The binder covered a surface of a Mucilaginibacter response regulator where an exposed loop, two helices and the end of a strand come together, mixing aromatic and aliphatic side chains with polar and charged ones. The binder was an antibody Fv. Structures and outcomes alike came from computational assessment of the interface, with nothing measured experimentally.

Target sequence, possibly one domain of the protein: MKRILLISTDATVQELLCANSSLLNAEVEVNECTQDLLQKIKQHKPDVLVIDFILNDENGGGLCHQVKSDPQLRDLPIVLLSEYTTIDRIATKFGCDAIVNKPTDVQHLAAAIINLLQPHHAH

Starting Fv: VH: QVQLQQPGAELVQPGTSVRLSCKASGYTFTDFFMHWVKQRPGQGLEWIGEIDPETGKANYNEKFKTKATLTVDKSSSTAYMQLSSLTSEDSAVYYCTRFNQPIFPEGYWGQGTLVTVSA VL: DIQMTQSPASLSASVGETVTITCRASGNIKPFLAWYQQKQGKSPQLLVYNAKKLADGVPSRFSGSESGTQYSLKINSLQPEDFGSYYCQHLSELPFTFGSGTKLELK

Antibody residues carry the prefix H: or L: and are numbered sequentially along each chain; residues without a prefix belong to the target. Each variant was compared with the parent, the best design up to that point.

In the starting model, the heavy chain faced a target helix, with H:Phe33 against Ile90 and Lys93 and salt bridges from H:Glu50 to Arg89 and H:Asp52 to Lys93. CDR-H3 reached Phe53 and Phe94, while CDR-L1 lay against Phe53, Ile54 and Tyr84.

H:Q101Y, in CDR-H3, scored below the parent. The glutamine had only grazed Arg89 and Ile90. The tyrosine variant could not be placed reliably on the target, so its contacts offered no explanation.

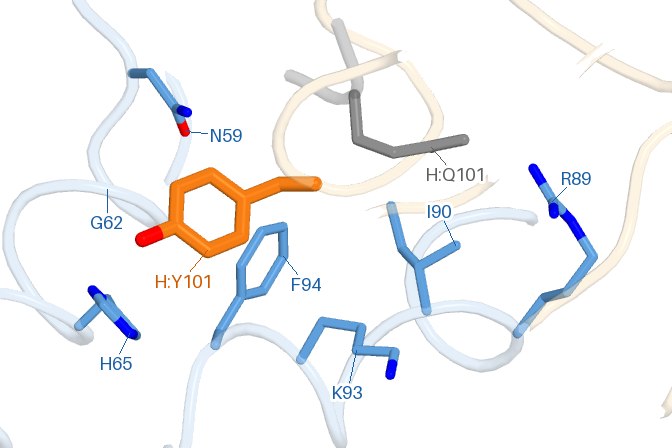
H:Q101Y near Arg89, Ile90 and Lys93, with the old side chain in gray, the new one in orange and target residues in blue. Only one of the repeated predictions is pictured each time, with dashes for its possible hydrogen bonds; only those that persist from model to model count as bonds in the text.

H:P102F and H:P105R in CDR-H3, together with L:K30Y in CDR-L1, improved the modelled interface. H:Pro102 had rested on Phe53, whereas the phenylalanine lay against His65, Lys93 and Phe94, a patch well suited to an aromatic ring. H:Gln101 also gained contact with Lys93, and H:Phe104 with Ile90. Position H:105 had no lasting target contact before or after, and L:Tyr30 kept the backbone hydrogen bond to Tyr84. The gain could not be assigned to any one substitution, and all three were carried forward.

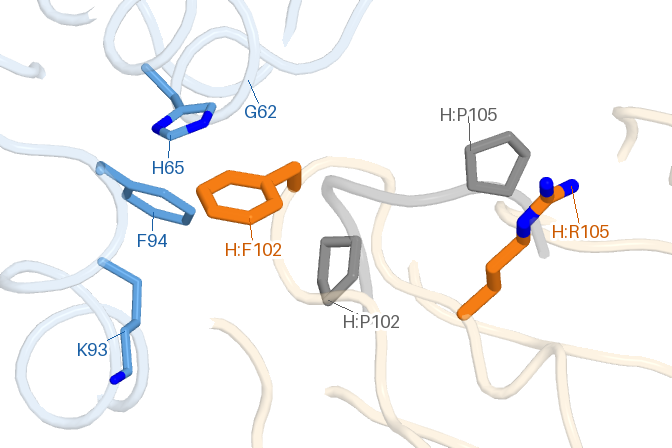
H:P102F and H:P105R, with the old binder overlaid on the new pose and Gly62, His65, Lys93 and Phe94 drawn.

With H:F33Y in CDR-H1, the modelled interface deteriorated. The tyrosine kept the contacts with Ile90 and Lys93 and added a hydrogen bond to the Arg89 backbone, but the pose shifted. Although contacts formed elsewhere, H:Glu50 lost its packing against Arg89, and H:Gln101 left Ile90 and Lys93. Accommodating the hydroxyl apparently cost more than its bond returned.

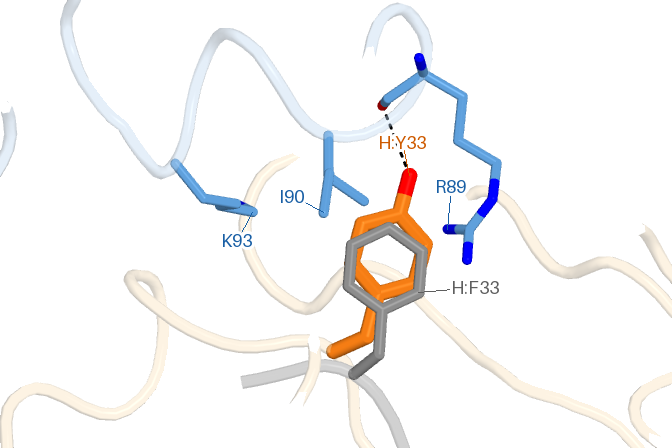
H:F33Y beside Arg89, Ile90 and Lys93.

L:P31Y, in CDR-L1, scored above the parent and was kept. The proline had touched Ile54 and Tyr84. The tyrosine extended along the target loop, lying against Asn56, Asp57 and Glu58 and hydrogen bonding to the backbone of Leu55, Glu58 and Asn59, while L:Tyr30 settled against Ile54 and Tyr84. A broad ring with a polar tip seemed well matched to a loop with exposed peptide groups.

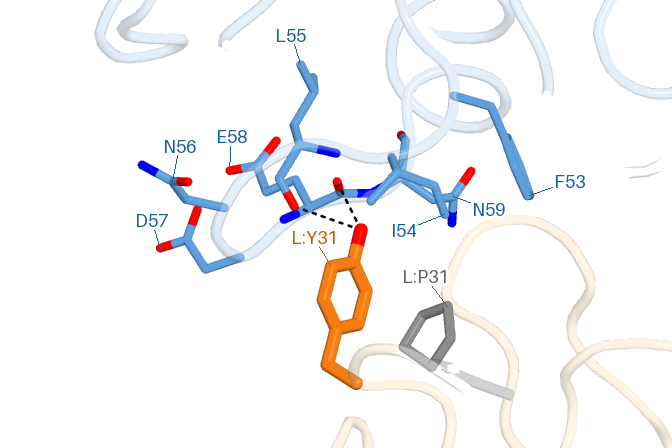
L:P31Y along the target loop from Phe53 to Asn59.

The CDR-H3 substitution H:F102D scored far below the parent. The aspartate retained a backbone hydrogen bond to Asn59 and contact with Phe94, but gave up Gly62, His65 and Lys93, and neighboring H:Gln101 and H:Phe104 also lost contacts. It formed no salt bridge with nearby Lys93. This patch probably needed to be covered by a large nonpolar side chain.

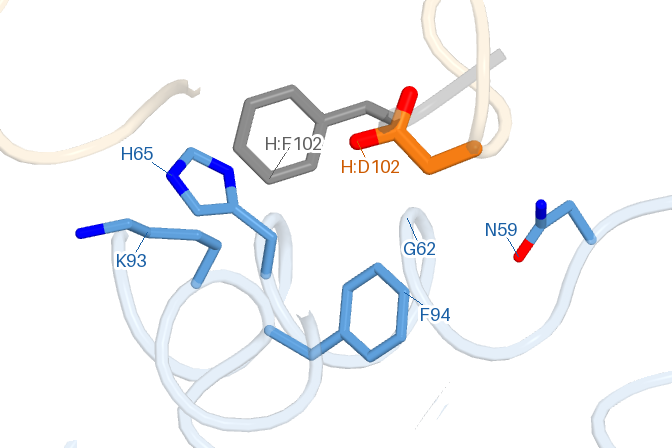
H:F102D among Asn59, Gly62, His65, Lys93 and Phe94.

The modelled interface deteriorated with L:Y31I in CDR-L1. Isoleucine merely brushed Leu55, Asn56 and Glu58, and the tyrosine's hydrogen bonds to the loop backbone were gone. Hydrophobicity alone appeared to be no replacement for reach and a hydroxyl.

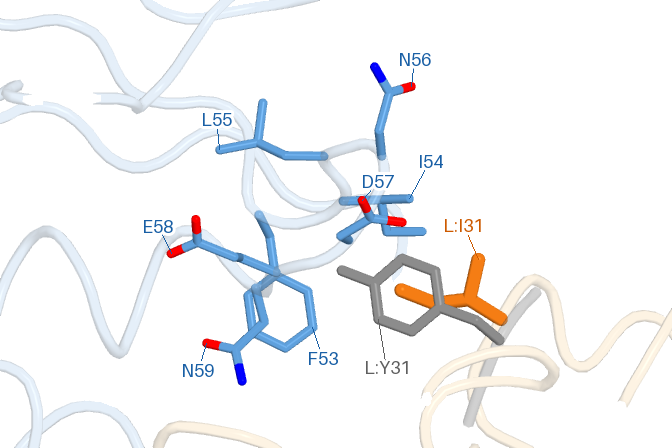
L:Y31I beside Leu55, Asn56, Asp57, Glu58 and Asn59.

H:Q101M, in CDR-H3, fell far below the parent. Glutamine had by then been resting against both Ile90 and Lys93; methionine kept Ile90 and gained a backbone hydrogen bond to Asn59, but lost Lys93. Across the interface, L:Lys53 lost its bond to the Asp57 backbone, and L:Ser92 and L:Glu93 came away from Tyr84. Since tyrosine had also scored lower here, the size and polarity of glutamine may have helped seat the whole Fv.

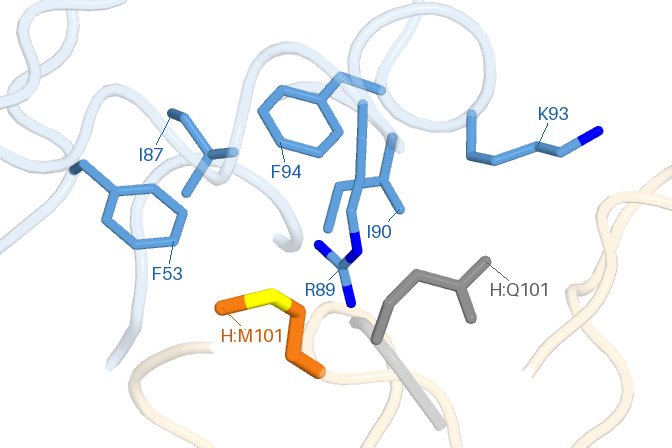
H:Q101M near Arg89, Ile90, Lys93 and Phe94.

H:E106I, also in CDR-H3, improved the modelled interface and became part of the parent. Neither residue made persistent contact with the target, and the only change noted was that H:Phe102 no longer touched Gly62. The contacts did not explain the gain, though an effect on loop conformation or overall charge was possible.

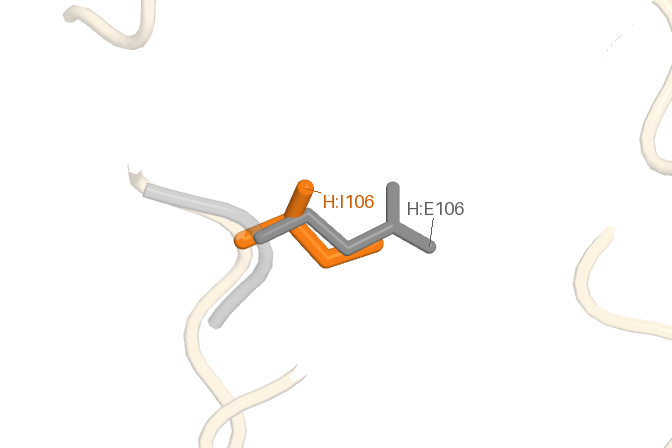
H:E106I, with no target residue close enough to be drawn.

With H:F99D, at the base of CDR-H3, the modelled interface deteriorated sharply. The phenylalanine had made only slight contact with Arg89, and the aspartate formed a salt bridge with it. L:Phe96 also moved against Arg89, but L:Glu93 lost its contact with Tyr84 and its hydrogen bond to Thr86. The ring may have supported the surrounding loops, a role that a new charge pair could not fill.

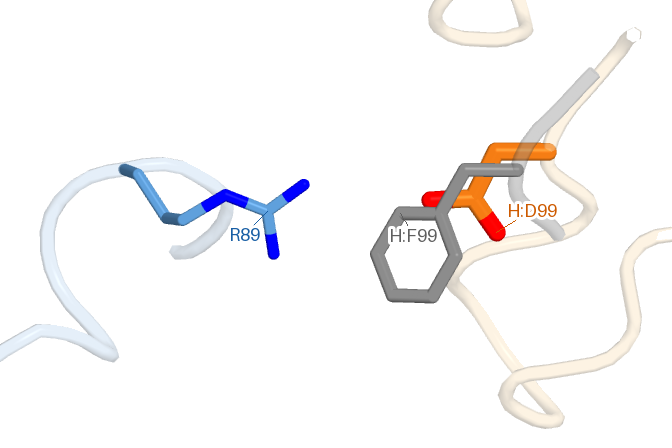
H:F99D beside Arg89.

H:I103V, in CDR-H3, scored about level with the parent and was not adopted. Both side chains just skimmed Asn59, so losing a carbon mattered little, even though H:Gln101 slipped off Ile90.

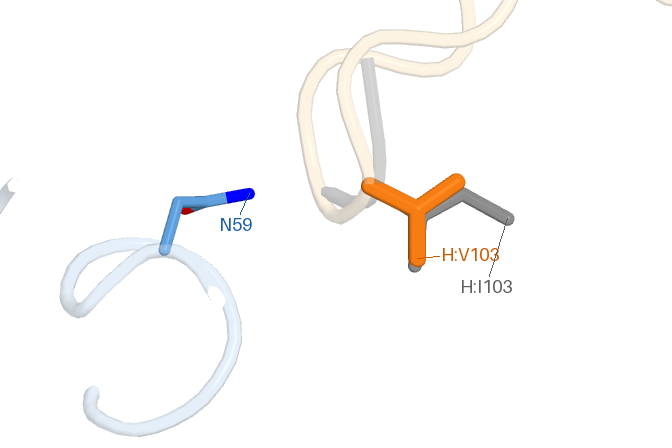
H:I103V beside Asn59.

For L:F32H, in CDR-L1, the score rose above the parent's, and the substitution was retained. Phenylalanine had lain against Phe53, Ile54, Asn59 and Tyr84. Histidine gave up Ile54 but stayed against Phe53 and Tyr84 while hydrogen bonding to Asn59 and Tyr84. The L:Ile29 backbone also bonded to Tyr84, H:Phe102 regained Gly62, and the CDR-H3 backbone bond to Asn59 passed from H:Phe102 to H:Ile103. A ring containing polar nitrogens probably suited this partly aromatic, partly polar site.

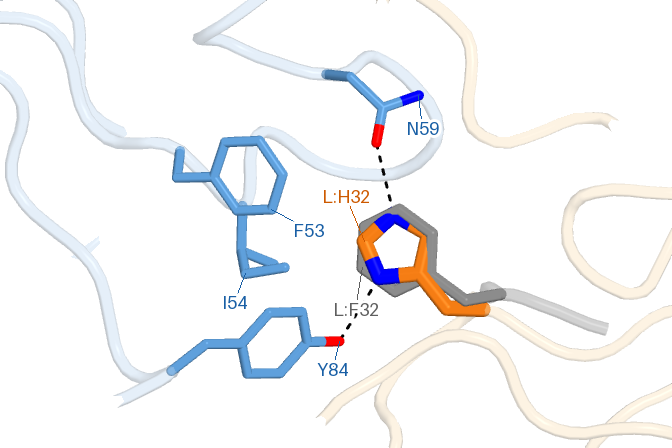
L:F32H among Phe53, Ile54, Asn59 and Tyr84.

L:F96L, in CDR-L3, left the modelled interface essentially unchanged, and the parent stood. Leucine, like phenylalanine, made only glancing contact with Arg89, suggesting that the ring contributed little.

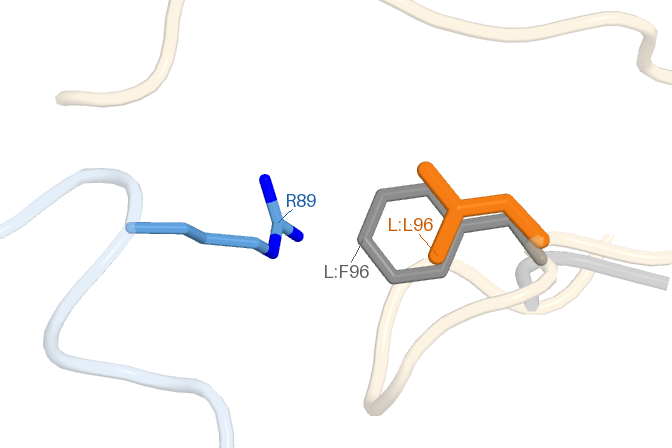
L:F96L near Arg89.

The CDR-H2 substitution H:E54N scored much like the parent and was set aside. A salt bridge to Lys93 gave way to a faint contact. That bridge may have been dispensable because H:Asp52 already paired with the same lysine.

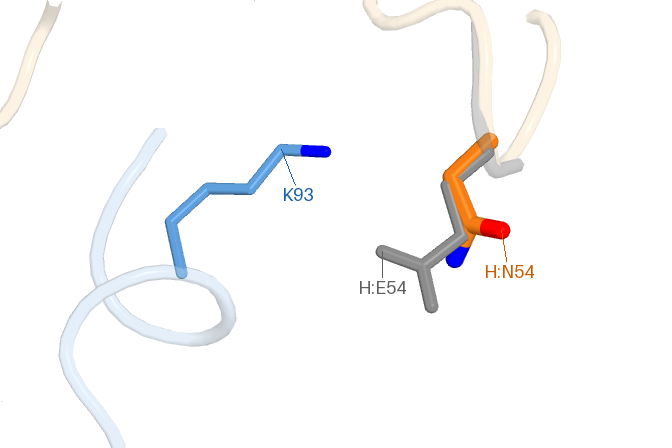
H:E54N beside Lys93.

With L:F96R, in CDR-L3, the score hardly moved, so phenylalanine stayed. The arginine grazed Ile90 instead of Arg89. H:Glu50 lost its salt bridge and packing with Arg89, while the antibody's H:Asn59 moved against that residue and bonded to its backbone. These changes may have offset one another.

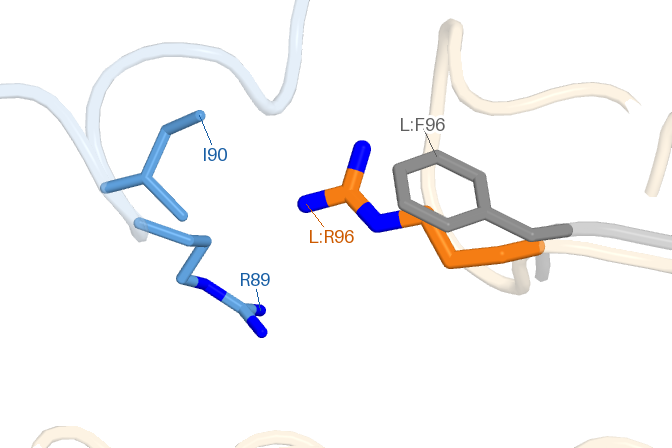
L:F96R near Arg89 and Ile90.

L:I29S, in CDR-L1, made no appreciable difference and was not carried forward. The backbone hydrogen bond to Tyr84 faded to a light contact, perhaps balanced by L:Tyr31 gaining contact with Leu55 and L:His32 with Asn59.

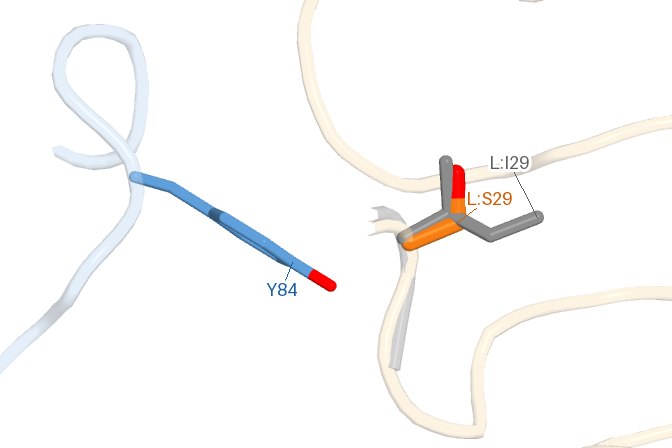
L:I29S beside Tyr84.

L:Y31P, which restored the starting residue in CDR-L1, scored below the parent. Tyrosine had covered Ile54, Asn56, Asp57 and Glu58 and bonded to the Glu58 backbone; proline scarcely reached Ile54. H:Ile103 and L:His32 also lost their hydrogen bonds to Asn59, and L:Lys53 its packing against Asp57. The tyrosine thus seemed to hold the target loop in place for its neighbors.

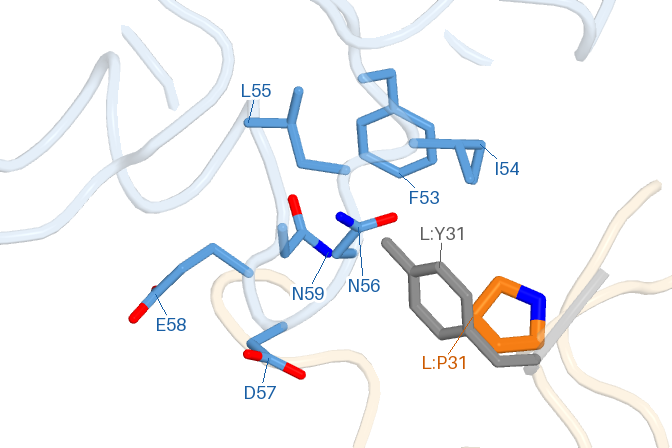
L:Y31P along the target loop from Phe53 to Asn59.

L:I29R and L:Y30E in CDR-L1, combined with L:L91F in CDR-L3, scored far below the parent. All three positions had bordered Tyr84: L:Ile29 through a backbone hydrogen bond, L:Tyr30 through packing that extended to Ile54 and Glu83, and L:Leu91 only marginally. No dependable pose emerged for the variant. Replacing a ring with an acid near Glu83 may have hurt, but the effects could not be separated.

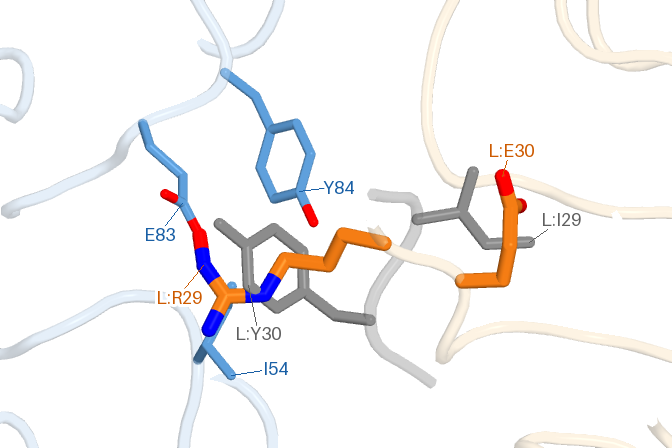
L:Y30E and L:I29R near Ile54, Glu83 and Tyr84.

The best design overall carried H:P102F, H:P105R, H:E106I, L:K30Y, L:P31Y and L:F32H. It scored far above the starting Fv, and its interface was predicted with confidence.

Final Fv: VH: QVQLQQPGAELVQPGTSVRLSCKASGYTFTDFFMHWVKQRPGQGLEWIGEIDPETGKANYNEKFKTKATLTVDKSSSTAYMQLSSLTSEDSAVYYCTRFNQFIFRIGYWGQGTLVTVSA VL: DIQMTQSPASLSASVGETVTITCRASGNIYYHLAWYQQKQGKSPQLLVYNAKKLADGVPSRFSGSESGTQYSLKINSLQPEDFGSYYCQHLSELPFTFGSGTKLELK

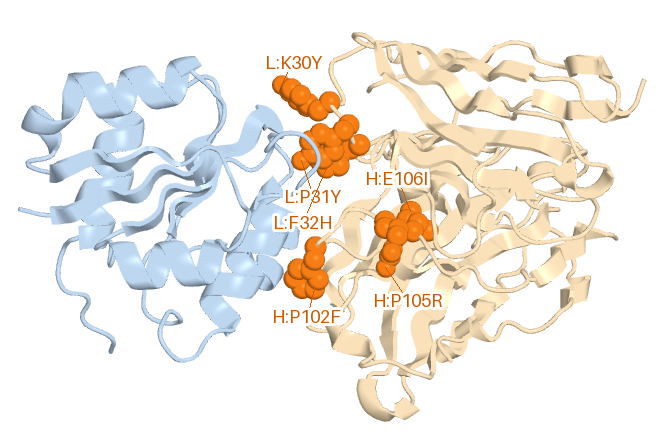
The final complex, with the target in pale blue, the binder in pale orange and side chains that differ from the start as orange spheres.

Against this target, the predictions favored aromatic side chains matched to the polarity of each patch. On the helical side, that meant phenylalanine at H:102 over Gly62, His65, Lys93 and Phe94, and phenylalanine rather than tyrosine at H:33, with glutamine at H:101 against Ile90 and Lys93. On the loop side, it meant rings able to hydrogen bond: tyrosine at L:31 along Ile54 to Glu58, and histidine at L:32 between Phe53, Asn59 and Tyr84. Isoleucine at H:106 was favored without touching the target.

The best model also placed L:Tyr30 against Tyr84, H:Phe104 against Phe53 and Ile90, L:Glu93 at Thr85 and Thr86, and the CDR-H2 acids at Arg89 and Lys93, although none of these was shown individually to be essential. Positions H:54, H:103, L:29 and L:96 tolerated the substitutions tried.

The predictions argued against aspartate in place of the rings at H:99 and H:102, smaller nonpolar residues at L:31, and tyrosine or methionine at H:101. A new hydrogen bond or salt bridge did not ensure a better modelled interface when established contacts were lost along with it.